A nanobody against a DUF2262 domain

The site on this DUF2262 domain-containing protein from Bacillota poses a problem of mixed chemistry. Its strands and flanking loops place aromatic rings and small nonpolar residues beside acidic side chains, and a binder must cover the former without leaving the latter short of water or polar partners. Every structure and binding outcome here comes from computation, with nothing measured.

Target sequence: MTLEPYMAEVANNCYRLLEYIGDSQSDSRLEELIAEYLKPVVIKDLIGEFILNRAYSWFEGSIDFNGNKVSIMLDSNKNEKLPPKSFSYLKKFVEDIENRDYKIRKFIVKELWETAKDWIESEREADDLTEEYFYNSLYLGELSISEVGDMTLYYGDKEDIFAGHAIEINVRKNGEIDGATLVG

Starting nanobody: QVQLVETGGGLVQPGGSLRLSCTASGFDIGDHATNWVRQAPGKGLEWLSGINGIGGRTYYADSVKGRFTISRDNAKNTLYLQMNSLQPDDTAVYFCAKGRGFGGPLFRDPGFLAYWGQGTQVTVSS

Here is the predicted structure of the unmutated complex.
């Protein structure tokens, strides 16, 4: 039986710690230290609950937006005793989320409308296509925020224009959108 | 905690069929895009099929289209891969996998998949 790739790294680190301490250590003191390290680290807030995934060094959670769950990943600050700055950036994003989503979806349409038409015309009637149709098909599925405030967002499309591919959006701390790229 | 466990692999003769299962825990399989990926001996990861979270639409790599069918049973929290017309080139370890998020976008590139099962061996040989 093999562990998942990310869980294998966590297990190896725990195993190495146990080897270092050895039999001369009081079992109860070592066990207390290991148990404290393995305790869940949780951010609880009105916008959601976010749980540290040590294998990826980020907090994971979700928010509800426009009838969809949006997956949230927040880079940790490695201190674990202080709230990460990525969480502070998340709060600012959520306060303005409707406006941010509008601007990002408009940007996606601007950058990918010709691509969307090409994909649809090879499969469906082109006369049913409008930029408004494309705009309304988009939804925010995932948001990742770094400790310096840069964000990566993944949008999907409900009308399956891109055959299940995601749309990756990179946004700088200052709000500038760097581009829209089909991924996956 | 997200976990994926594959079962149903085995030895089958060319032209045969197998059904793989992937039991999920820690998330609702009906809300997330999930995928089948394989790794043949000495080769890289090959994405085979996926089912997205929204609408439950299914997608297939050209190499398996028409022979393999992905499905899921949300009540059992289980993903399936029905494999028909198996050939020796289908010999591989088969994994189920999902992206890191809880949203619906499908990621076909294995590099975007964060949670993986342990894999189940499928061997197609006379």
């Amino acid at each position: 039986m093999t562990l998942e790739p990310y869980m294998a790294e966590v297990a190896n680190n725990c195993y190495r710690l146990l080897e270092y301490i050895g039999d001369s250590q009081s079992d109860s003191r070592l066990e207390e230290l290991i148990a404290e390290y393995l305790k869940p680290v949780v951010i609880k807030d009105l916008i959601g609950e976010f749980i540290l995934n040590r294998a990826y060094s980020w907090f994971e959670g979700s928010i509800d937006f426009n009838g969809n769950k949006v997956s949230i990943m927040l880079d940790s600050n490695k201190n674990e005793k202080l709230p990460p700055k990525s969480f502070s950036y998340l709060k600012k994003f959520v306060e303005d989320i409707e406006n941010r989503d509008y601007k990002i979806r408009k940007f996606i349409v601007k950058e990918l409308w010709e691509t969307a038409k090409d994909w649809i015309e090879s499969e469906r009637e082109a006369d049913d296509l409008t930029e408004e149709y494309f705009y309304n098909s988009l939804y925010l599925g995932e948001l990742s925020i770094s400790e310096v405030g840069d964000m990566t967002l993944y949008y999907g499309d409900k009308e399956d224009i891109f055959a299940g591919h995601a749309i990756e959006i990179n946004v700088r701390k200052n709000g500038e959108i760097d581009g829209a790229t089909l991924v996956g | 905690q997200v976990q994926l466990v594959e079962t149903g692999g085995g030895l089958v003769q060319p032209g045969g069929s197998l059904r793989l299962s992937c039991t999920a825990s820690g998330f609702d399989i009906g809300d997330h895009a999930t995928n089948w990926v394989r790794q043949a001996p000495g080769k890289g990861l090959e994405w085979l099929s996926g089912i997205n979270g929204i609408g439950g639409r299914t997608y297939y790599a050209d190499s398996v289209k028409g022979r393999f069918t992905i499905s899921r049973d949300n009540a059992k929290n289980t993903l399936y891969l029905q494999m028909n017309s198996l050939q020796p080139d289908d010999t591989a370890v088969y994994f189920c996998a999902k992206g890191r998020g809880f949203g619906g976008p499908l990621f076909r590139d294995p590099g975007f998949l964060a949670y993986w099962g342990q894999g189940t061996q499928v061997t197609v040989s006379s």

Numbering runs sequentially along each chain, without an antibody scheme. In the starting model, the binder's CDR2 meets target Y139 and the loop around D160, while CDR3 spreads over the strands and adjoining loops. Each design makes a substitution in the best so far, called the incumbent, and is compared with it.

G101D, in CDR3, is expected to reduce affinity. The glycine only grazes target S71 and E142, and the aspartate variant cannot be placed reliably. Repulsion from E142 is one plausible cause, and loss of glycine's backbone freedom is another. The start remains the incumbent.

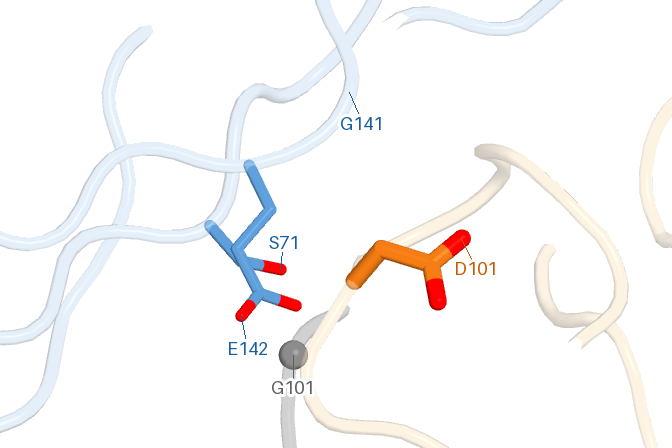
G101D is shown with the old residue in gray, the new one in orange, and target S71, G141 and E142 in blue. These views use one predicted model apiece and draw its polar contacts as dashes; some don't hold up in repeat predictions, and the text doesn't count them.

R108S, also in CDR3, gives a poorer predicted binder and is set aside. Arginine hydrogen-bonds to the backbone of target A163, whereas serine yields no dependable model of the complex. The short side chain probably cannot span the same distance.

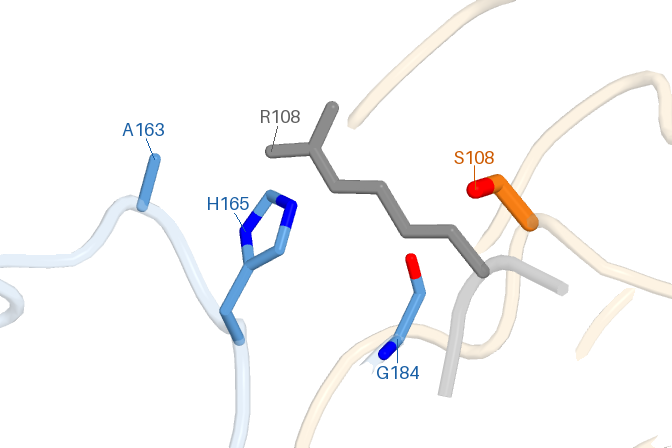
R108S is shown with target A163, H165 and G184.

With G104E in CDR3, predicted affinity is about unchanged. Glycine scarcely meets target Y139, while glutamate lies against it and forms a hydrogen bond. The cost of partly dehydrating a carboxylate may cancel the benefit, and glycine stays.

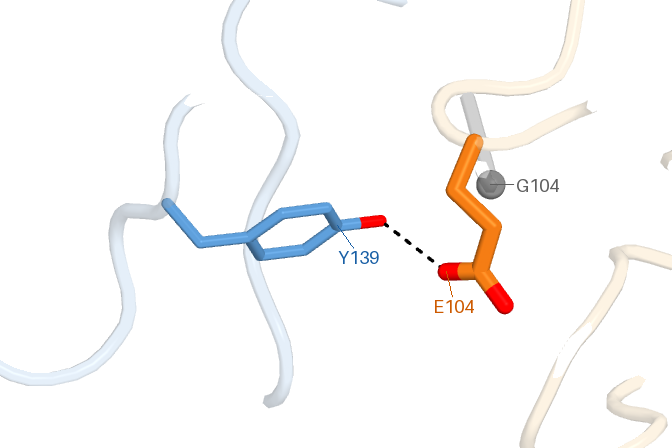
G104E appears beside target Y139.

P105K, at the next position, is a predicted loss. Proline rests on target G141 and A166, and no convincing binding mode emerges with lysine. These small nonpolar neighbors offer little to compensate a charge, which may explain the result. The start is still the incumbent.

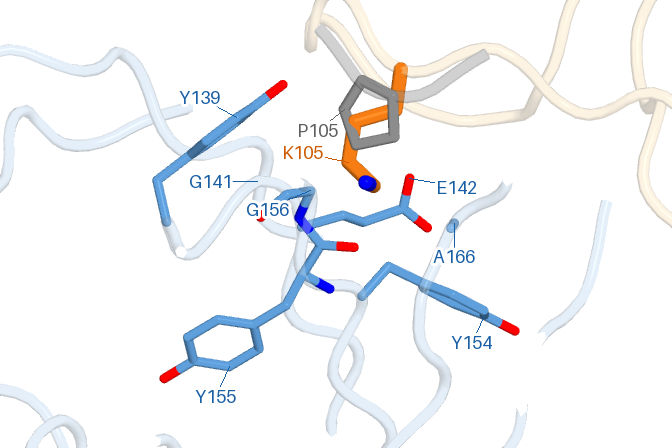
P105K is drawn among target residues including Y139, G141, Y154 and A166.

G104F is expected to enhance affinity. In place of glycine's faint contact with target Y139, the phenyl ring settles against target G141, Y154 and Y155, although binder F107 loses its contact with target A166. A target glycine leaves room above its strand, and a flat nonpolar ring plausibly fills it. This design becomes the incumbent.

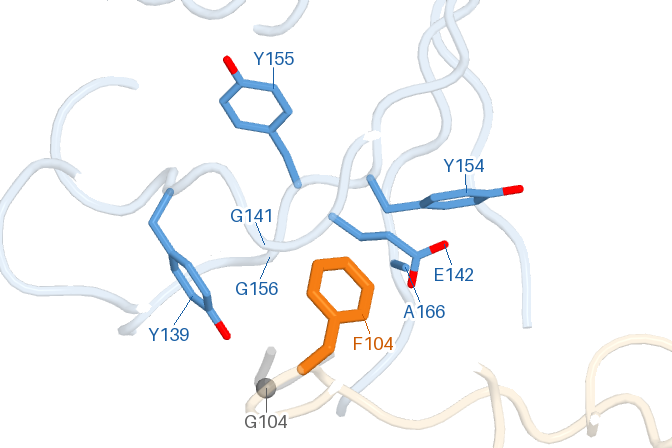
G104F is shown with nearby target residues including G141, Y154 and Y155.

F104Y is predicted to bind more weakly than that incumbent. The ring gives up target G141, Y154 and Y155 for Y139, and a new contact between binder D109 and target G184 does not make up the difference. The added hydroxyl may be hard to accommodate where phenylalanine sits, so F104 is kept.

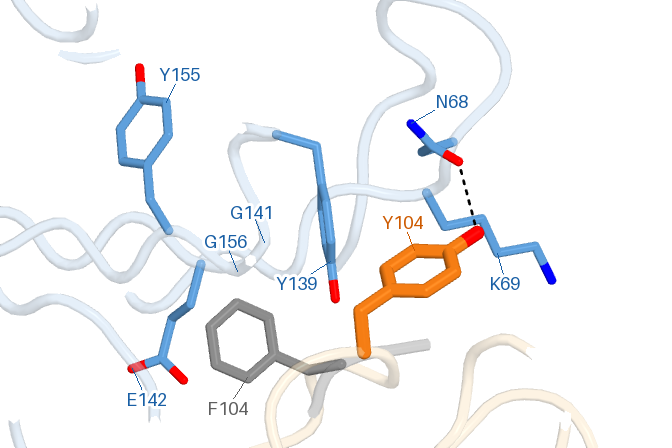
F104Y appears with target residues including Y139, G141 and Y155.

F107T, further along CDR3, brings a large predicted loss and is dropped. Phenylalanine leans on target Y154, but the threonine variant has no trustworthy placement. A small, polar, branched side chain is probably a poor replacement for contact between aromatic rings.

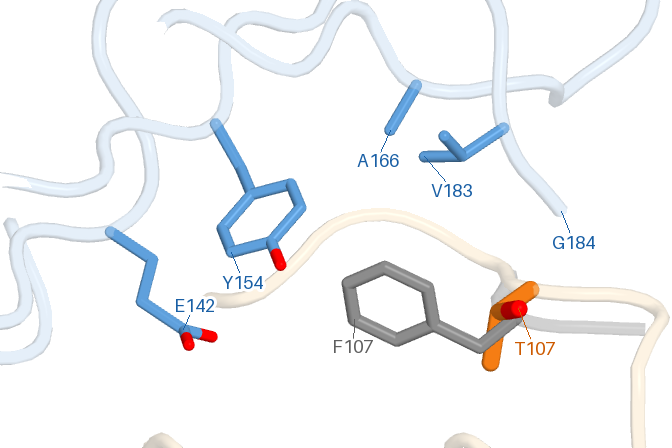
F107T is drawn with target E142, Y154, A166, V183 and G184.

For Y59S, in CDR2, predicted affinity is much lower. Tyrosine hydrogen-bonds to target D160 and lies along D160, A163 and G164, while serine leaves the complex uncertain. Keeping a hydroxyl seems insufficient without the ring that positions it and covers the loop. Y59 stays.

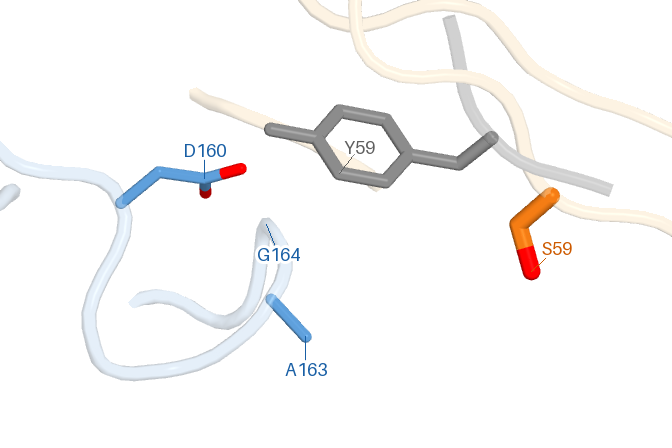
Y59S is shown with target D160, A163 and G164.

F107M is a poorer predicted binder. Methionine retains the contact with target Y154 and also reaches A166 and V183, so the contacts alone do not explain the loss. A rigid ring may suit this surface better than a flexible chain, and the incumbent stands.

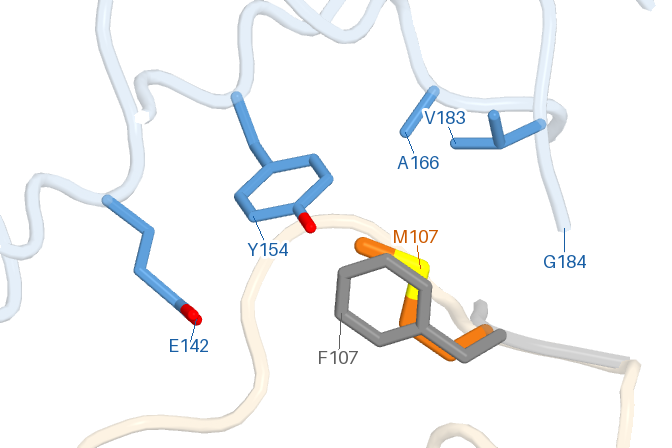
F107M appears among target residues including Y154, A166 and V183.

G55E, in CDR2, makes little difference to predicted affinity and is not adopted. Glycine has no persistent target contact, and glutamate only brushes target K158, while binder Y115 loses its packing against target Y56. Opposite charges that meet so loosely are probably screened by water.

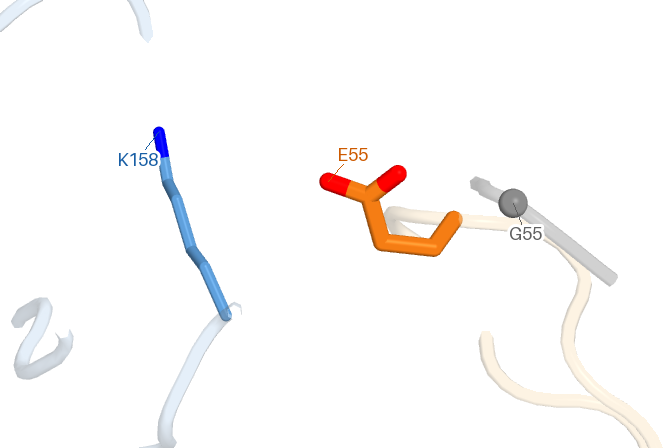
G55E is drawn beside target K158.

F107L is expected to reduce affinity. Leucine loses the packing against target Y154 and merely skims V183 and G184. Taken with threonine and methionine, this suggests that the position needs aromatic shape as well as hydrophobicity. F107 is retained.

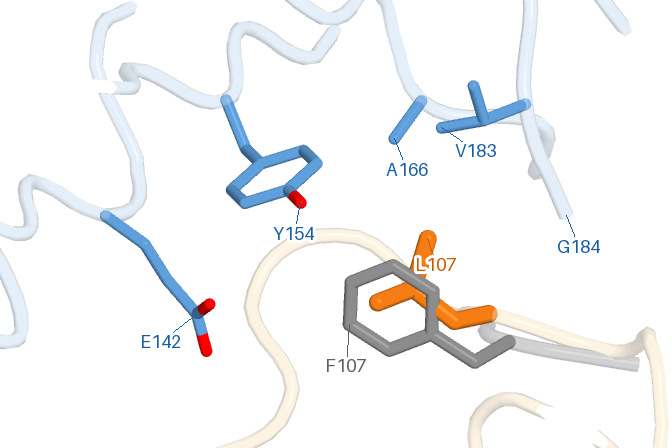
F107L is shown with target residues including Y154, V183 and G184.

Predicted affinity is lower with R100V in CDR3. Arginine lies against target W58, M73 and E142 and forms a salt bridge with E142, whereas valine keeps only W58. Both length and positive charge appear useful on this mixed patch, and arginine stays.

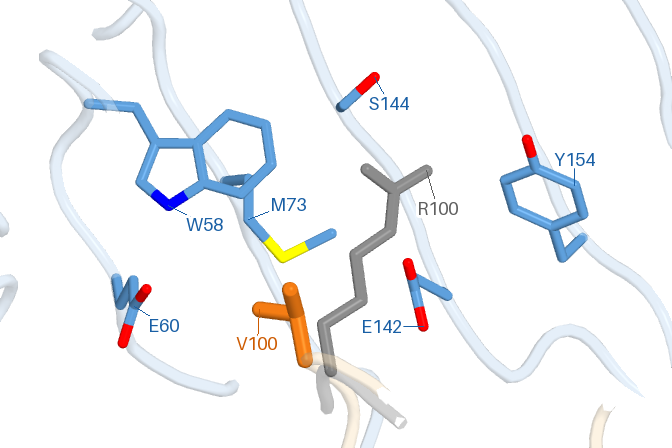
R100V appears with target residues including W58, M73 and E142.

G111N, in CDR3, is a predicted loss and is discarded. Neither residue makes lasting contact with the target, so the interface offers no direct explanation. Glycine may permit a loop conformation that asparagine disfavors.

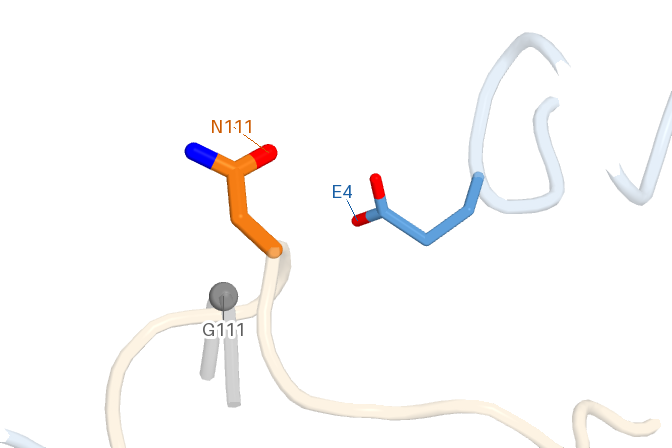
G111N is drawn with target E4.

A114G, near the end of CDR3, is predicted to bind more weakly. The backbone hydrogen bond to target Y56 survives, but the packing against that residue disappears, and binder F102 loses contact with target S62. Alanine's methyl group may both cover the tyrosine and steady the loop. The incumbent still carries only G104F.

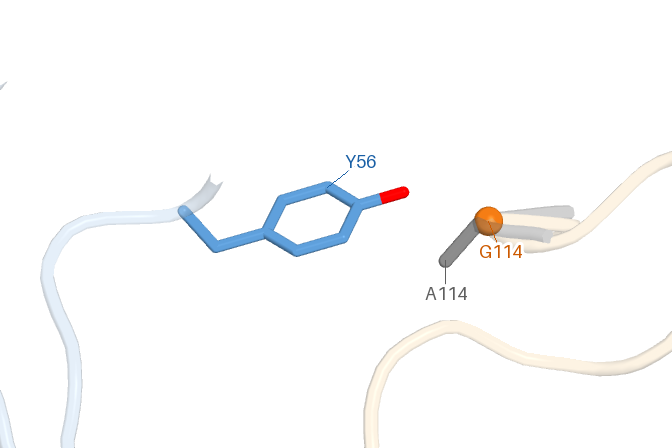
A114G is shown beside target Y56.

Y59V gives a much poorer predicted binder and is rejected. Valine cannot supply tyrosine's hydrogen bond to target D160 or match its reach along A163 and G164, and no reliable complex results. Since serine fares similarly, the loop seems to favor the whole tyrosine, though neither substitution isolates the role of its hydroxyl.

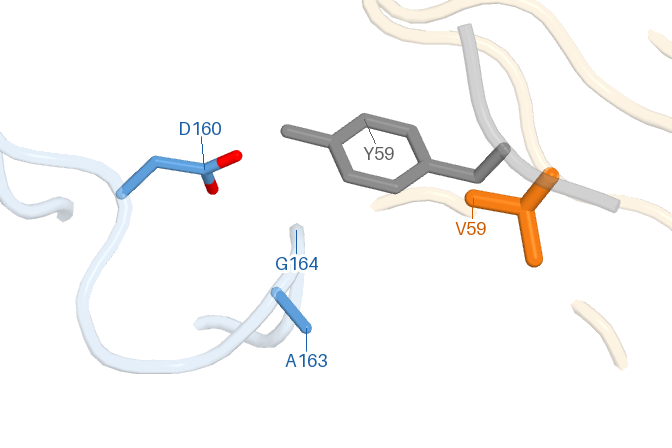
Y59V appears with target D160, A163 and G164.

P105L brings a large predicted gain. In the incumbent, proline only grazes target G164 and H165, while leucine nestles against target Y139, G141, Y154 and A166. The nanobody also shifts. Its F102 trades target K69 for E60 and G61, its F104 leaves target G141 and gains S62, and its Y115 loses packing against target Y56. Leucine probably fills the nonpolar patch better than proline, without the charge that lysine brings. This design becomes the incumbent.

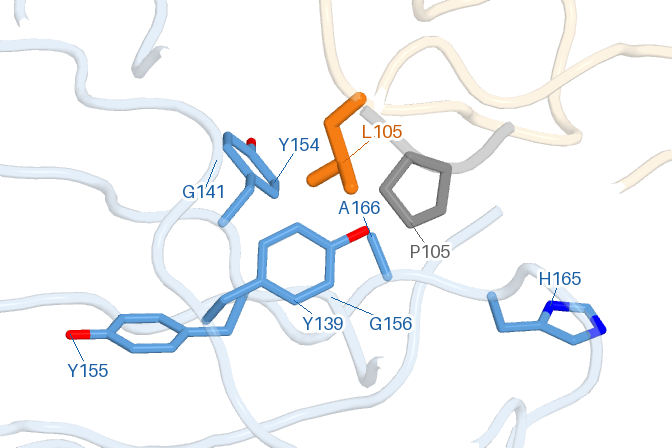
P105L is drawn among target residues including Y139, G141, Y154 and A166.

The best design overall is G104F+P105L, a far better predicted binder than the start, although confidence in its modelled interface is only moderate.

Final sequence: QVQLVETGGGLVQPGGSLRLSCTASGFDIGDHATNWVRQAPGKGLEWLSGINGIGGRTYYADSVKGRFTISRDNAKNTLYLQMNSLQPDDTAVYFCAKGRGFGFLLFRDPGFLAYWGQGTQVTVSS

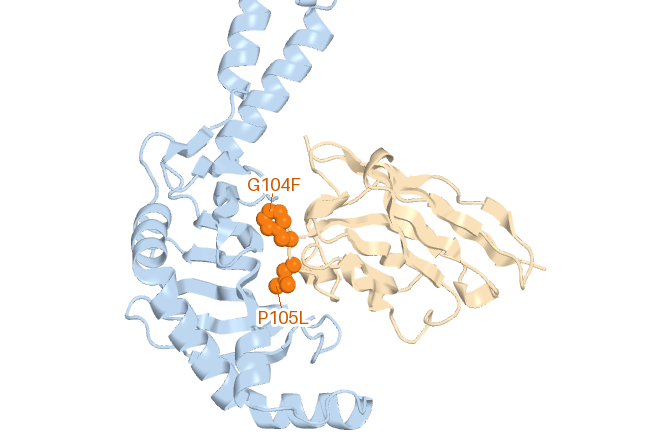
The final complex is shown with the target in pale blue, the binder in pale orange, and the side chains of G104F+P105L as orange spheres.

The predictions favor uncharged hydrophobic bulk over target Y139, G141, Y154 and A166, supplied in the final model by binder L105. Phenylalanine is the preferred residue tried at binder position 104, where it ends up against target S62, K69, V70 and S71. Leucine at 105 is tested only alongside F104, so its benefit may depend on that neighbor. Binder position 107 favors an aromatic ring against target Y154.

Around this core, the predictions favor long side chains that reach polar partners: binder Y59 to target D160, binder R100 to target E142, and binder R108 to the backbone of target A163. They also favor keeping the binder's glycines at 101 and 111 and its alanine at 114. Other modelled contacts, such as those of binder R57, F102 and Y115, are untested by substitution. The changes to avoid most are small residues at binder positions 59 and 107, followed by aspartate at 101, lysine at 105, tyrosine in place of F104, aliphatic replacements for F107, and shortening of R100 or R108. Glutamate at binder position 55 or 104 offers no predicted gain.